# Fitting a nanobody to the helices of CbpM

How does a binder cover a greasy patch that has charged side chains right beside it? Burying hydrocarbon is favorable, but stripping water from a charge is costly unless a partner takes its place. This largely helical site on the chaperone modulatory protein CbpM, from Gammaproteobacteria, poses that problem, with leucines and a methionine lying next to arginines.

The target sequence: MSKSEIVVIESQHEHVLFTLEEVCERCDIHVDIIVEMIEYGIVEPVEPIEPIEQSTESIWYFNSHALVRLQRAQRLMNGLELNLSGVALSLELMDEIEELQQRIVILSRQLP

The starting nanobody (VHH): EVQLVESGGGLVQAGGSLRLSCVASGIDPLLVLVAWYRQPPGNERDWVATILLVIINYADSVKGRFTVSRDNAKNTLYLQMNSLEPEDTATYYCWDDMRGIWGQGTLVTVSS

This is the structural model for those sequences.
């Protein structure tokens, strides 16, 4: 089967989007694993700010936040040998811890 | 914000032991997902161990010789290195994955 056509999307200066192929290459993650990560809710693709009218196909794009999250998921899988359920649970708990830590920092700055 | 400082490196003869420290400081410096890496002279950074709270995994090359432990009261992660070999010579780094920060590194030299 031939490879998919790569669509280059022009974005705002500070907003960079990556295609599925670019994410696979940058993260060194097989496409099947990325698809499973999306199904587990580990990462969520984004819609471009302005959709390409020429394309009616469902094309996944990822922002830099998603790229960072995929890289962390890969490190959890490889470093701790977690399956995707374990990765998903770990990331959810880490998100909650990070939110609480940010709240602590904010509250600490408000103390005399 | 949060900073990491490694220490405990030095010169040791083959077969000897060293204990490295990674001290986290700042507001709420809890270490959640962290790793030890090492960079041999003239080479790329190699993974040594990954720690998610109480779950720890090691690279095959150090299993049985290196042990990670932690002291949460001091916000400190330890790497106990036993049965050191000349191949263990490297600058050792701790990395806080959740915050995306590296320590400055501590040099370990193992002489034959």
């Amino acid at each position: 089967m031939s490879k998919s056509e790569i669509v280059v999307i022009e974005s705002q200066h500070e907003h960079v989007l990556f295609t599925l192929e670019e994410v696979c290459e940058r993260c060194d993650i097989h496409v099947d694993i990325i698809v499973e990560m999306i199904e587990y809710g580990i990462v969520e693709p984004v819609e471009p700010i302005e959709p390409i009218e020429q394309s009616t196909e469902s094309i996944w794009y990822f922002n830099s936040h998603a790229l960072v999250r995929l890289q962390r998921a890969q490190r959890l899988m490889n470093g701790l040998e977690l399956n995707l359920s374990g990765v998903a649970l770990s990331l959810e708990l880490m998100d909650e811890i990070e939110e609480l830590q940010q709240r602590i920092v904010i509250l600490s700055r408000q103390l005399p | 914000e949060v900073q990491l400082v490694e220490s405990g490196g030095g010169l040791v003869q083959a077969g000897g032991s060293l204990r490295l420290s990674c001290v986290a400081s700042g507001i709420d410096p809890l270490l959640v997902l962290v790793a030890w890496y090492r960079q041999p002279p003239g080479n790329e950074r190699d993974w040594v161990a990954t720690i998610l709270l109480v779950i720890i995994n090691y690279a095959d090359s150090v299993k049985g010789r290196f042990t990670v432990s932690r002291d949460n009261a001091k916000n400190t992660l330890y790497l106990q290195m036993n049965s050191l070999e000349p191949e263990d010579t490297a600058t050792y780094y701790c990395w806080d994955d959740m915050r995306g920060i590296w320590g400055q590194g501590t040099l370990v030299t193992v002489s034959s």

Every structure and outcome here comes from a computed model of the interface, with nothing measured. Residues are numbered sequentially along each chain, without an antibody numbering scheme. Edits are always to the binder, and each mutant is built on and compared with the running best, initially the starting nanobody.

## 1. I27->L/D97->G

In CDR1, I27 rests against target V105 and S108. In CDR3, D97 forms salt bridges with target R72 and R75, plus a backbone hydrogen bond to R72. Does I27->L/D97->G strengthen, weaken or preserve binding?

Prediction: Weakens it greatly, by this estimate.

The mutant cannot be placed reliably on the target. Leaving the arginines without their acidic partner is a plausible cause, though the CDR1 edit may contribute.

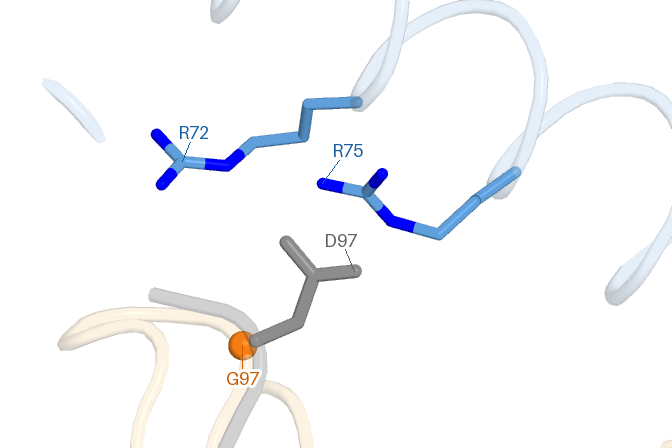
D97->G overlaid on the earlier pose, with the old side chain in gray, the new residue in orange and target R72 and R75 in blue. The close-ups each come from a single predicted structure, whose polar contacts are dashed; the discussion ignores those that don't recur across predictions.

## 2. L33->M

L33 in CDR1 nestles among target R72, L76 and M94. With L33->M, does the binder become less sticky?

Prediction: Yes, less sticky.

No dependable binding geometry emerges. Methionine is also hydrophobic, but its flexible, unbranched chain may cost more to hold still in this space.

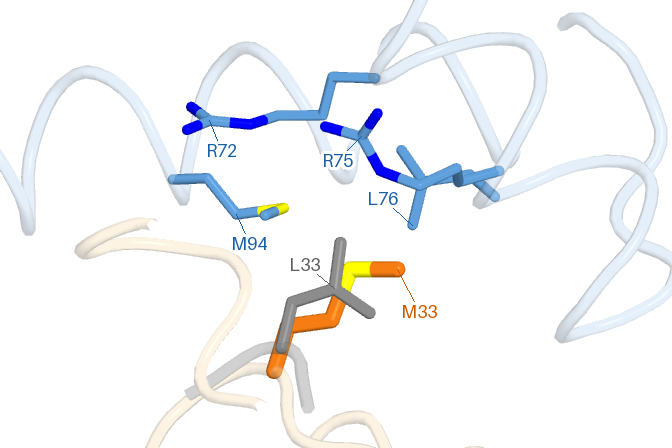
L33->M among target R72, R75, L76 and M94.

## 3. L33->W/R99->L

L33 contacts target R72, L76 and M94, while R99 in CDR3 only grazes target Q101. How would binding shift with L33->W/R99->L?

Prediction: It would likely weaken.

The new contacts are uncertain. Tryptophan's double ring may be too bulky, or the binder may miss its arginine; the pair leaves both possibilities open.

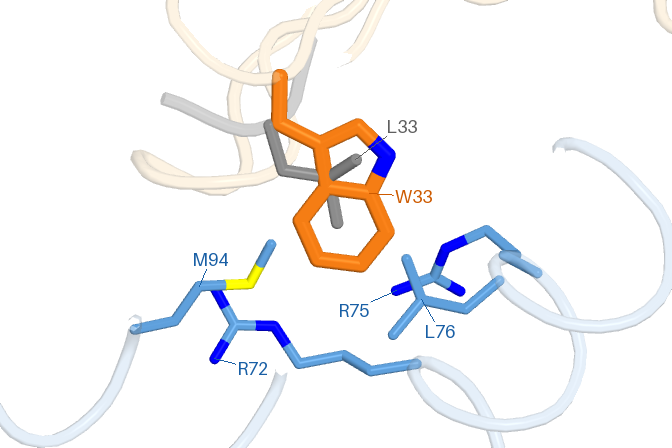
L33->W beside target R72, R75, L76 and M94.

## 4. I56->L/R99->Y

I56 in CDR2 brushes target L80, and R99 has similarly light contact with target Q101. Is binding strengthened, weakened or preserved by I56->L/R99->Y?

Prediction: Sharply weakened, by this estimate.

The model finds no convincing placement, and such faint original contacts do not explain so large a loss.

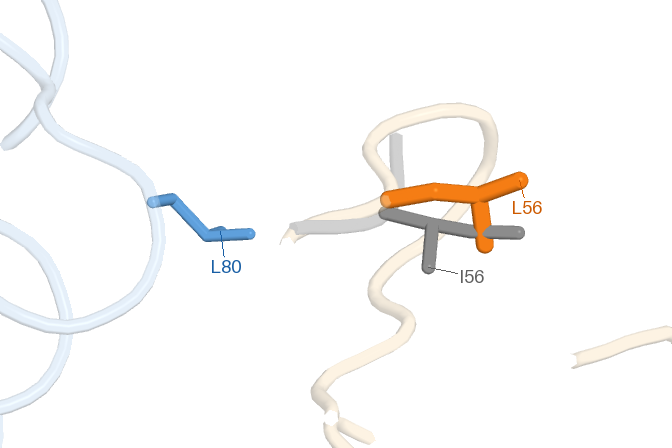
I56->L near target L80, overlaid on the earlier pose.

## 5. L52->I/D97->Q

L52 in CDR2 leans on target L80, and D97 pairs with target R72 and R75. Does L52->I/D97->Q make the binder less sticky?

Prediction: Yes, far less sticky.

The bound arrangement becomes uncertain. Glutamine can form hydrogen bonds but lacks the charge for a salt bridge. That could matter, as could the altered shape at position 52.

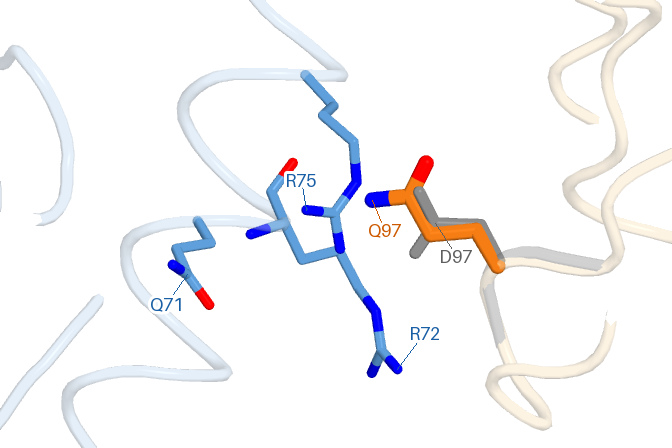
D97->Q near target Q71, R72 and R75, overlaid on the earlier pose.

## 6. L30->S

L30 in CDR1 just reaches target Q101. What would happen to binding with L30->S?

Prediction: It would probably stay about the same.

Serine keeps the same marginal contact, suggesting that leucine's bulk contributes little here. The edit is not carried forward.

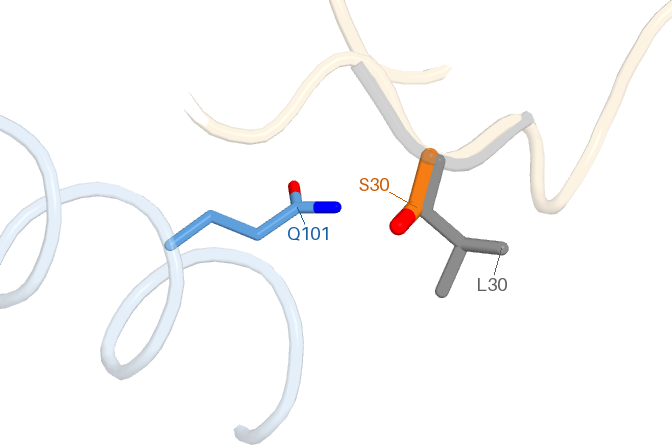
L30->S near target Q101, with the old binder laid onto the new pose.

## 7. I55->Y/W95->R

I55 in CDR2 skims target L80, while W95 in CDR3 lies against target R75. Does I55->Y/W95->R strengthen, weaken or preserve binding?

Prediction: Weakens it, by this estimate.

There is no trustworthy pose to inspect. Replacing an aromatic face with a positive charge could repel target R75, although the larger tyrosine may also fit poorly.

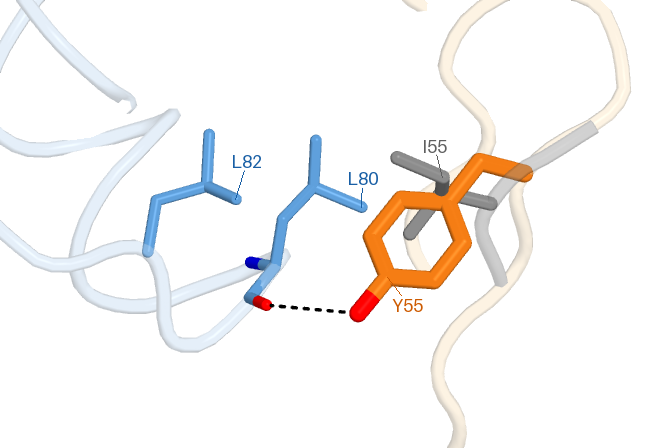
I55->Y beside target L80 and L82.

## 8. M98->L

M98 in CDR3 touches target M94, I97 and E98 and makes a backbone hydrogen bond to target R72. Is the binder less sticky with M98->L?

Prediction: Yes, it loses stickiness.

Its position on the target is no longer well defined. Leucine preserves the greasy character, so the loss may reflect a need for methionine's longer, more pliable chain.

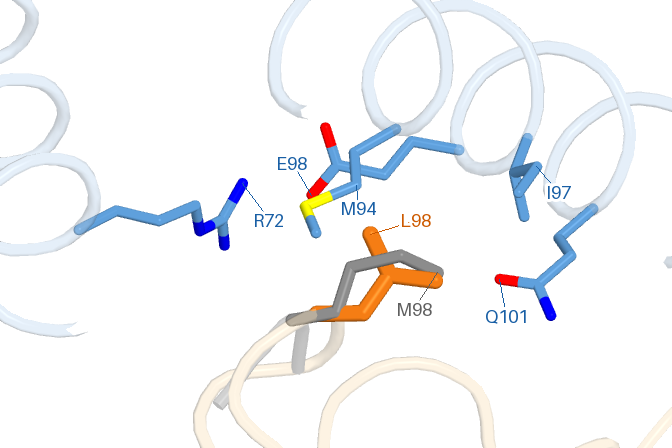
M98->L among target R72, M94, I97, E98 and Q101.

## 9. I56->L

I56 sits at the fringe of the interface, lightly touching target L80. How would binding shift with I56->L alone?

Prediction: It would probably not shift appreciably.

Leucine also just grazes L80, and binder N57 gains a hydrogen bond to target E81 without evident benefit. The edit is not kept. This points to R99->Y, alone or in combination, as the trouble in mutant 4.

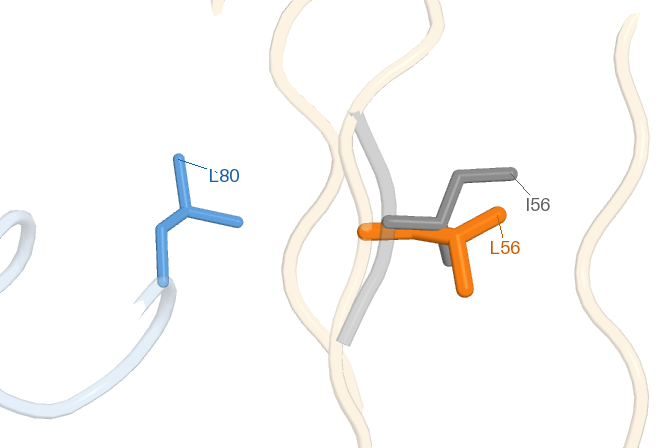
I56->L next to target L80.

## 10. L52->I

L52 presses against target L80. On its own, does L52->I strengthen, weaken or preserve binding?

Prediction: Weakens it severely, by this estimate.

No reliable complex emerges. Isoleucine has the same atoms as leucine but branches closer to the backbone, which may crowd the loop or spoil the fit. This edit alone could account for the loss in mutant 5.

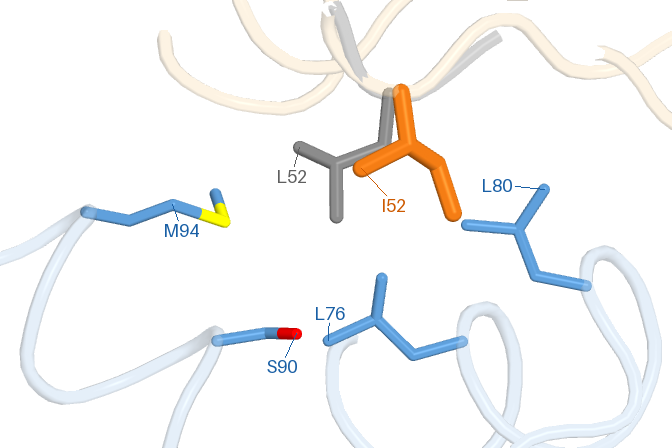
L52->I near target L76, L80, S90 and M94, overlaid on the earlier pose.

## 11. D97->W

D97 bridges the positive charges of target R72 and R75. Does D97->W leave the binder less sticky?

Prediction: Yes, much less sticky.

The model cannot settle on a placement. Tryptophan removes the negative charge and adds a large ring system, so lost salt bridges and crowding are both likely explanations.

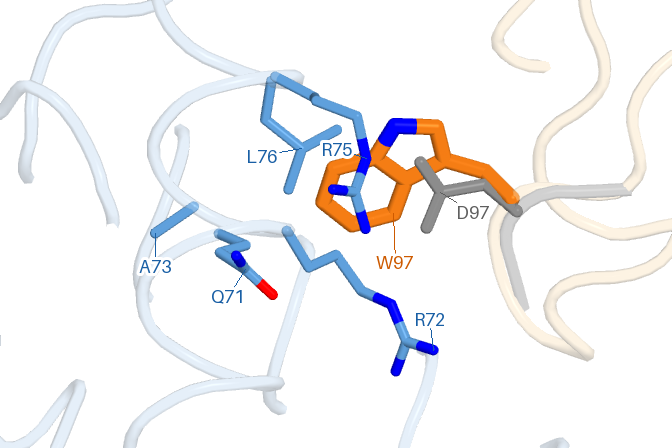
D97->W near target R72, R75 and their neighbors, overlaid on the earlier pose.

## 12. D28->E/T50->P

D28 in CDR1 hydrogen-bonds to target Q101 and also contacts I104. T50 in CDR2 sits against target G79 and L80. How would binding respond to D28->E/T50->P?

Prediction: It would probably strengthen.

E28 touches the same residues without the hydrogen bond, P50 still meets G79 and L80, and binder L52 loses its contact with L80. These contacts offer no obvious reason for a gain. Proline's rigid, nonpolar ring may suit the patch, but neither edit is isolated. Both enter the running best.

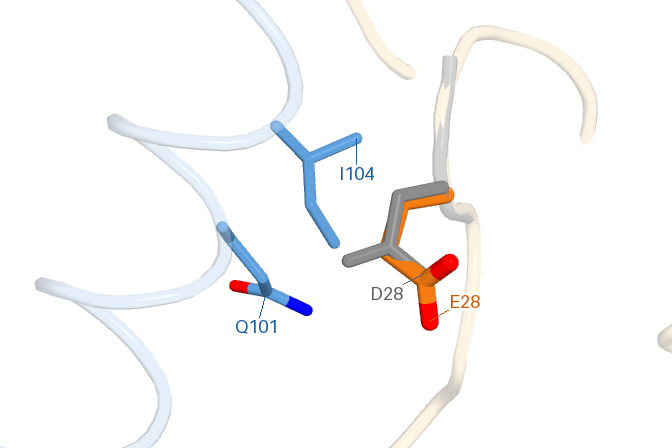
D28->E beside target Q101 and I104.

## 13. L33->F/G100->K

L33 lies against target R72, L76 and M94, while G100 in CDR3 has no consistent target contact. Does L33->F/G100->K strengthen, weaken or preserve binding?

Prediction: Weakens it greatly, by this estimate.

The pose is too uncertain to read. Lysine adds positive charge to a loop that faces target arginines, a possible liability, but this pair cannot separate its effect from the ring's.

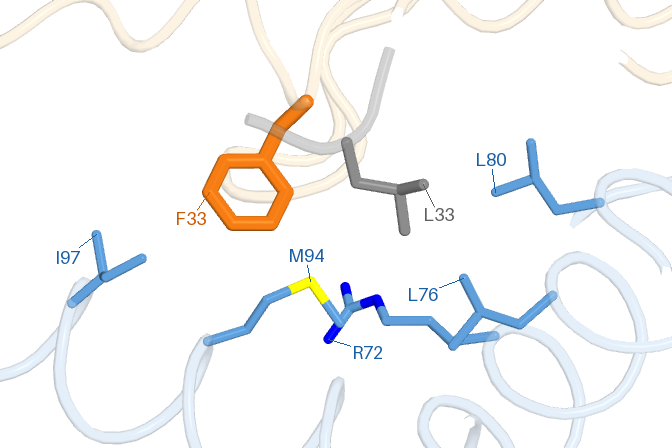
L33->F near target R72, L76, L80, M94 and I97, overlaid on the earlier pose.

## 14. P50->T/R99->N

P50 covers target G79 and L80, and R99 brushes target Q101. With P50->T/R99->N, does the binder become less sticky?

Prediction: Yes, far less sticky.

No clear binding mode remains. Losing proline may hurt, but the starting design has a defined interface with threonine there. Suspicion also falls on replacing R99, which might support the shape of CDR3.

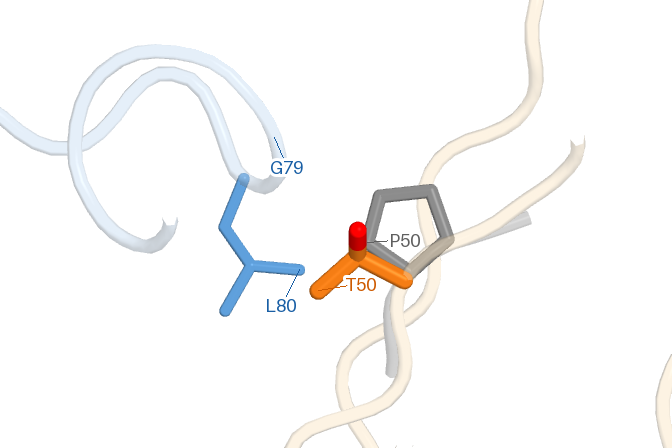
P50->T against target G79 and L80.

## 15. P29->G/L33->F

P29 in CDR1 makes no lasting target contact, while L33 meets target R72, L76 and M94. How would binding shift with P29->G/L33->F?

Prediction: It would likely strengthen.

F33 keeps those partners and adds target R75, while G29 grazes target Q101. Binder L30 gains a backbone hydrogen bond to Q101, E28 trades target I104 for V105, and L52 regains target L80.

The ring may fill the space better while glycine lets CDR1 adjust, and both edits join the running best. Since phenylalanine can fit, G100->K looks more suspect in mutant 13, unless the ring depends on G29.

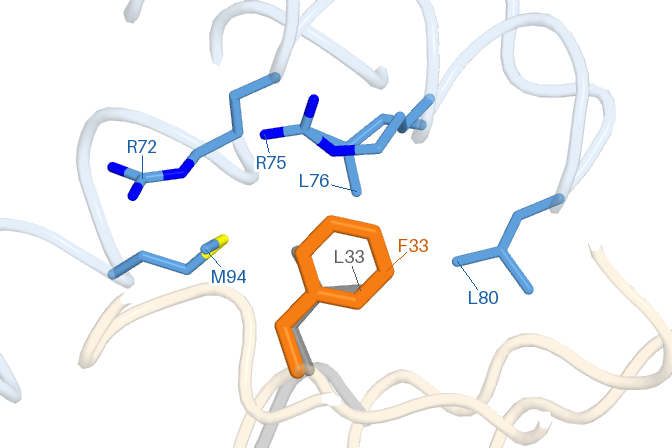
L33->F among target R72, R75, L76, L80 and M94.

## 16. L30->A/M98->E

L30 now has its backbone hydrogen bond to target Q101, and M98 rests on target M94 and E98. Is binding strengthened, weakened or preserved by L30->A/M98->E?

Prediction: Heavily weakened, by this estimate.

The new contacts cannot be assigned with confidence. Alanine retains the backbone groups, so glutamate is the likelier culprit: it would put a charge against target M94 and near the like-charged target E98.

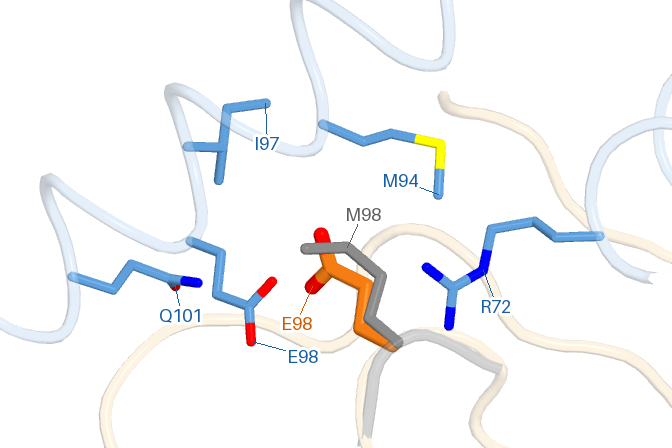
M98->E near target R72, M94, I97, E98 and Q101, overlaid on the earlier pose.

## 17. N57->W/D97->E

N57 in CDR2 hydrogen-bonds to the backbone of target G79 and touches L80. D97 pairs with target R72 and R75. Does N57->W/D97->E make the binder less sticky?

Prediction: Yes, by a wide margin.

E97 keeps the salt bridges and the backbone hydrogen bond to R72, while W57 lies against G79 and L80 without asparagine's hydrogen bond. The pose shifts, separating binder F33 from target R75, and binder W47 and P50 from target G79. Either larger side chain could be prying the surfaces apart.

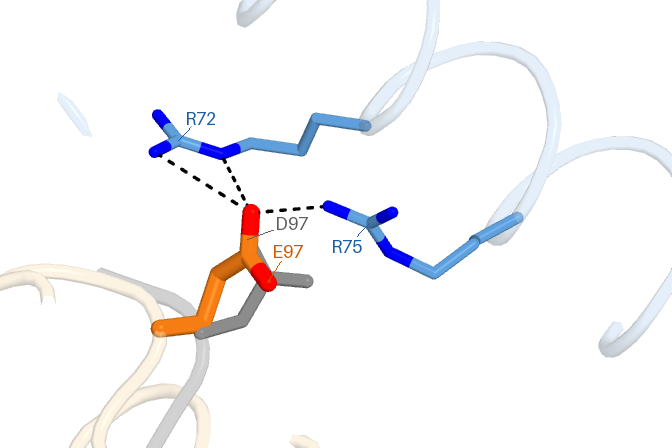
D97->E beside target R72 and R75.

## 18. G100->L

G100 has no side chain and no regular partner on the target. What would happen to binding with G100->L?

Prediction: It would probably strengthen.

Leucine lightly touches target V68, R72 and R75. Contacts this faint may be only part of the explanation: it could shelter some nonpolar surface at the rim, or make CDR3 less floppy. The edit joins the running best.

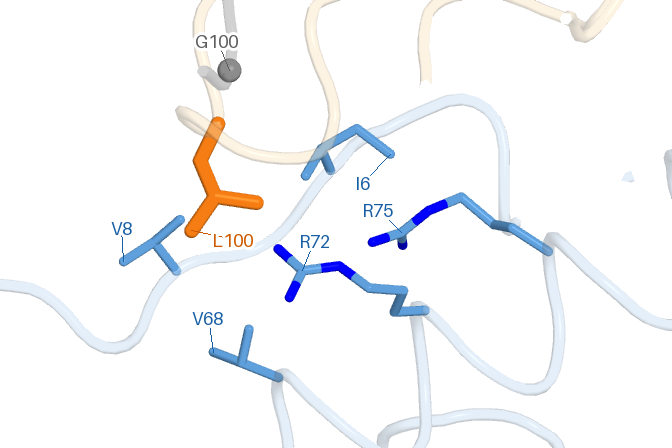
G100->L near target I6, V8, V68, R72 and R75.

## 19. F33->Y

F33 sits among target R72, R75, L76 and M94. Does F33->Y strengthen, weaken or preserve binding?

Prediction: Roughly preserves it, by this estimate.

Tyrosine adds a hydrogen bond to the backbone of target L76 but loses contact with R75, and binder N57 no longer rests on target L80. The gains and losses may cancel. The running best keeps phenylalanine.

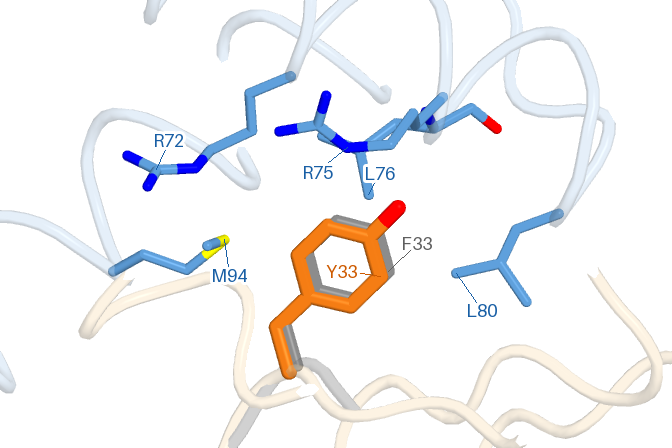
F33->Y among target R72, R75, L76, L80 and M94.

## What CbpM wants from a binder

The best design overall is mutant 18, which carries D28->E/P29->G/L33->F/T50->P/G100->L. It is predicted to bind far better than the starting nanobody, with a confidently modelled interface.

Its sequence: EVQLVESGGGLVQAGGSLRLSCVASGIEGLLVFVAWYRQPPGNERDWVAPILLVIINYADSVKGRFTVSRDNAKNTLYLQMNSLEPEDTATYYCWDDMRLIWGQGTLVTVSS

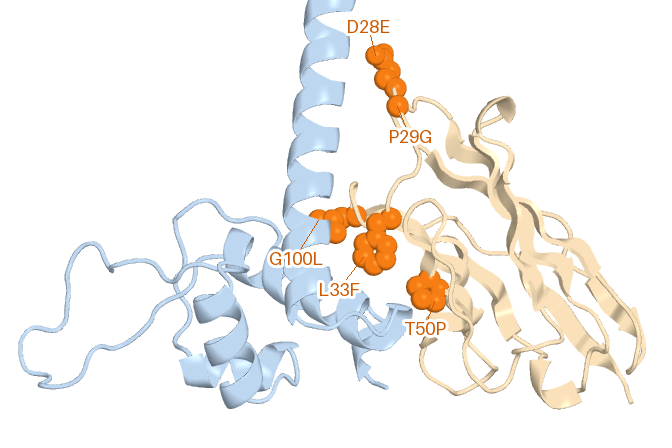
The final complex, with the target in pale blue, the binder in pale orange and the side chains that differ from the start as orange spheres.

The predictions favor an acid beside a closely fitted hydrophobic core. Binder D97 answers target R72 and R75, while F33 spans those arginines and target L76 and M94. Tyrosine serves about equally well at 33. At binder position 98, methionine is favored over leucine against target M94 and E98.

Around target G79 and L80, shape appears to matter as much as greasiness. The favored binder combines P50, leucine rather than isoleucine at 52, and a small hydrogen-bonding N57, supported by framework W47.

At the edges, the predictions prefer leucine to glycine at 100. CDR1 follows target I97, Q101 and V105 using V32, the backbone of L30, and E28, although the individual benefits of E28, G29, F33 and P50 remain unresolved. Binder Y37 and R45 also meet target S4, and binder W95 and W102 lie against target I6.

The models argue against removing the acid at 97 or assuming that similar hydrophobic residues are interchangeable. More tentatively, because the evidence comes from paired edits, they disfavor positive charge at 95 or 100, negative charge at 98, enlarging 57 and 97 together, and replacing R99, despite how little it touches the target.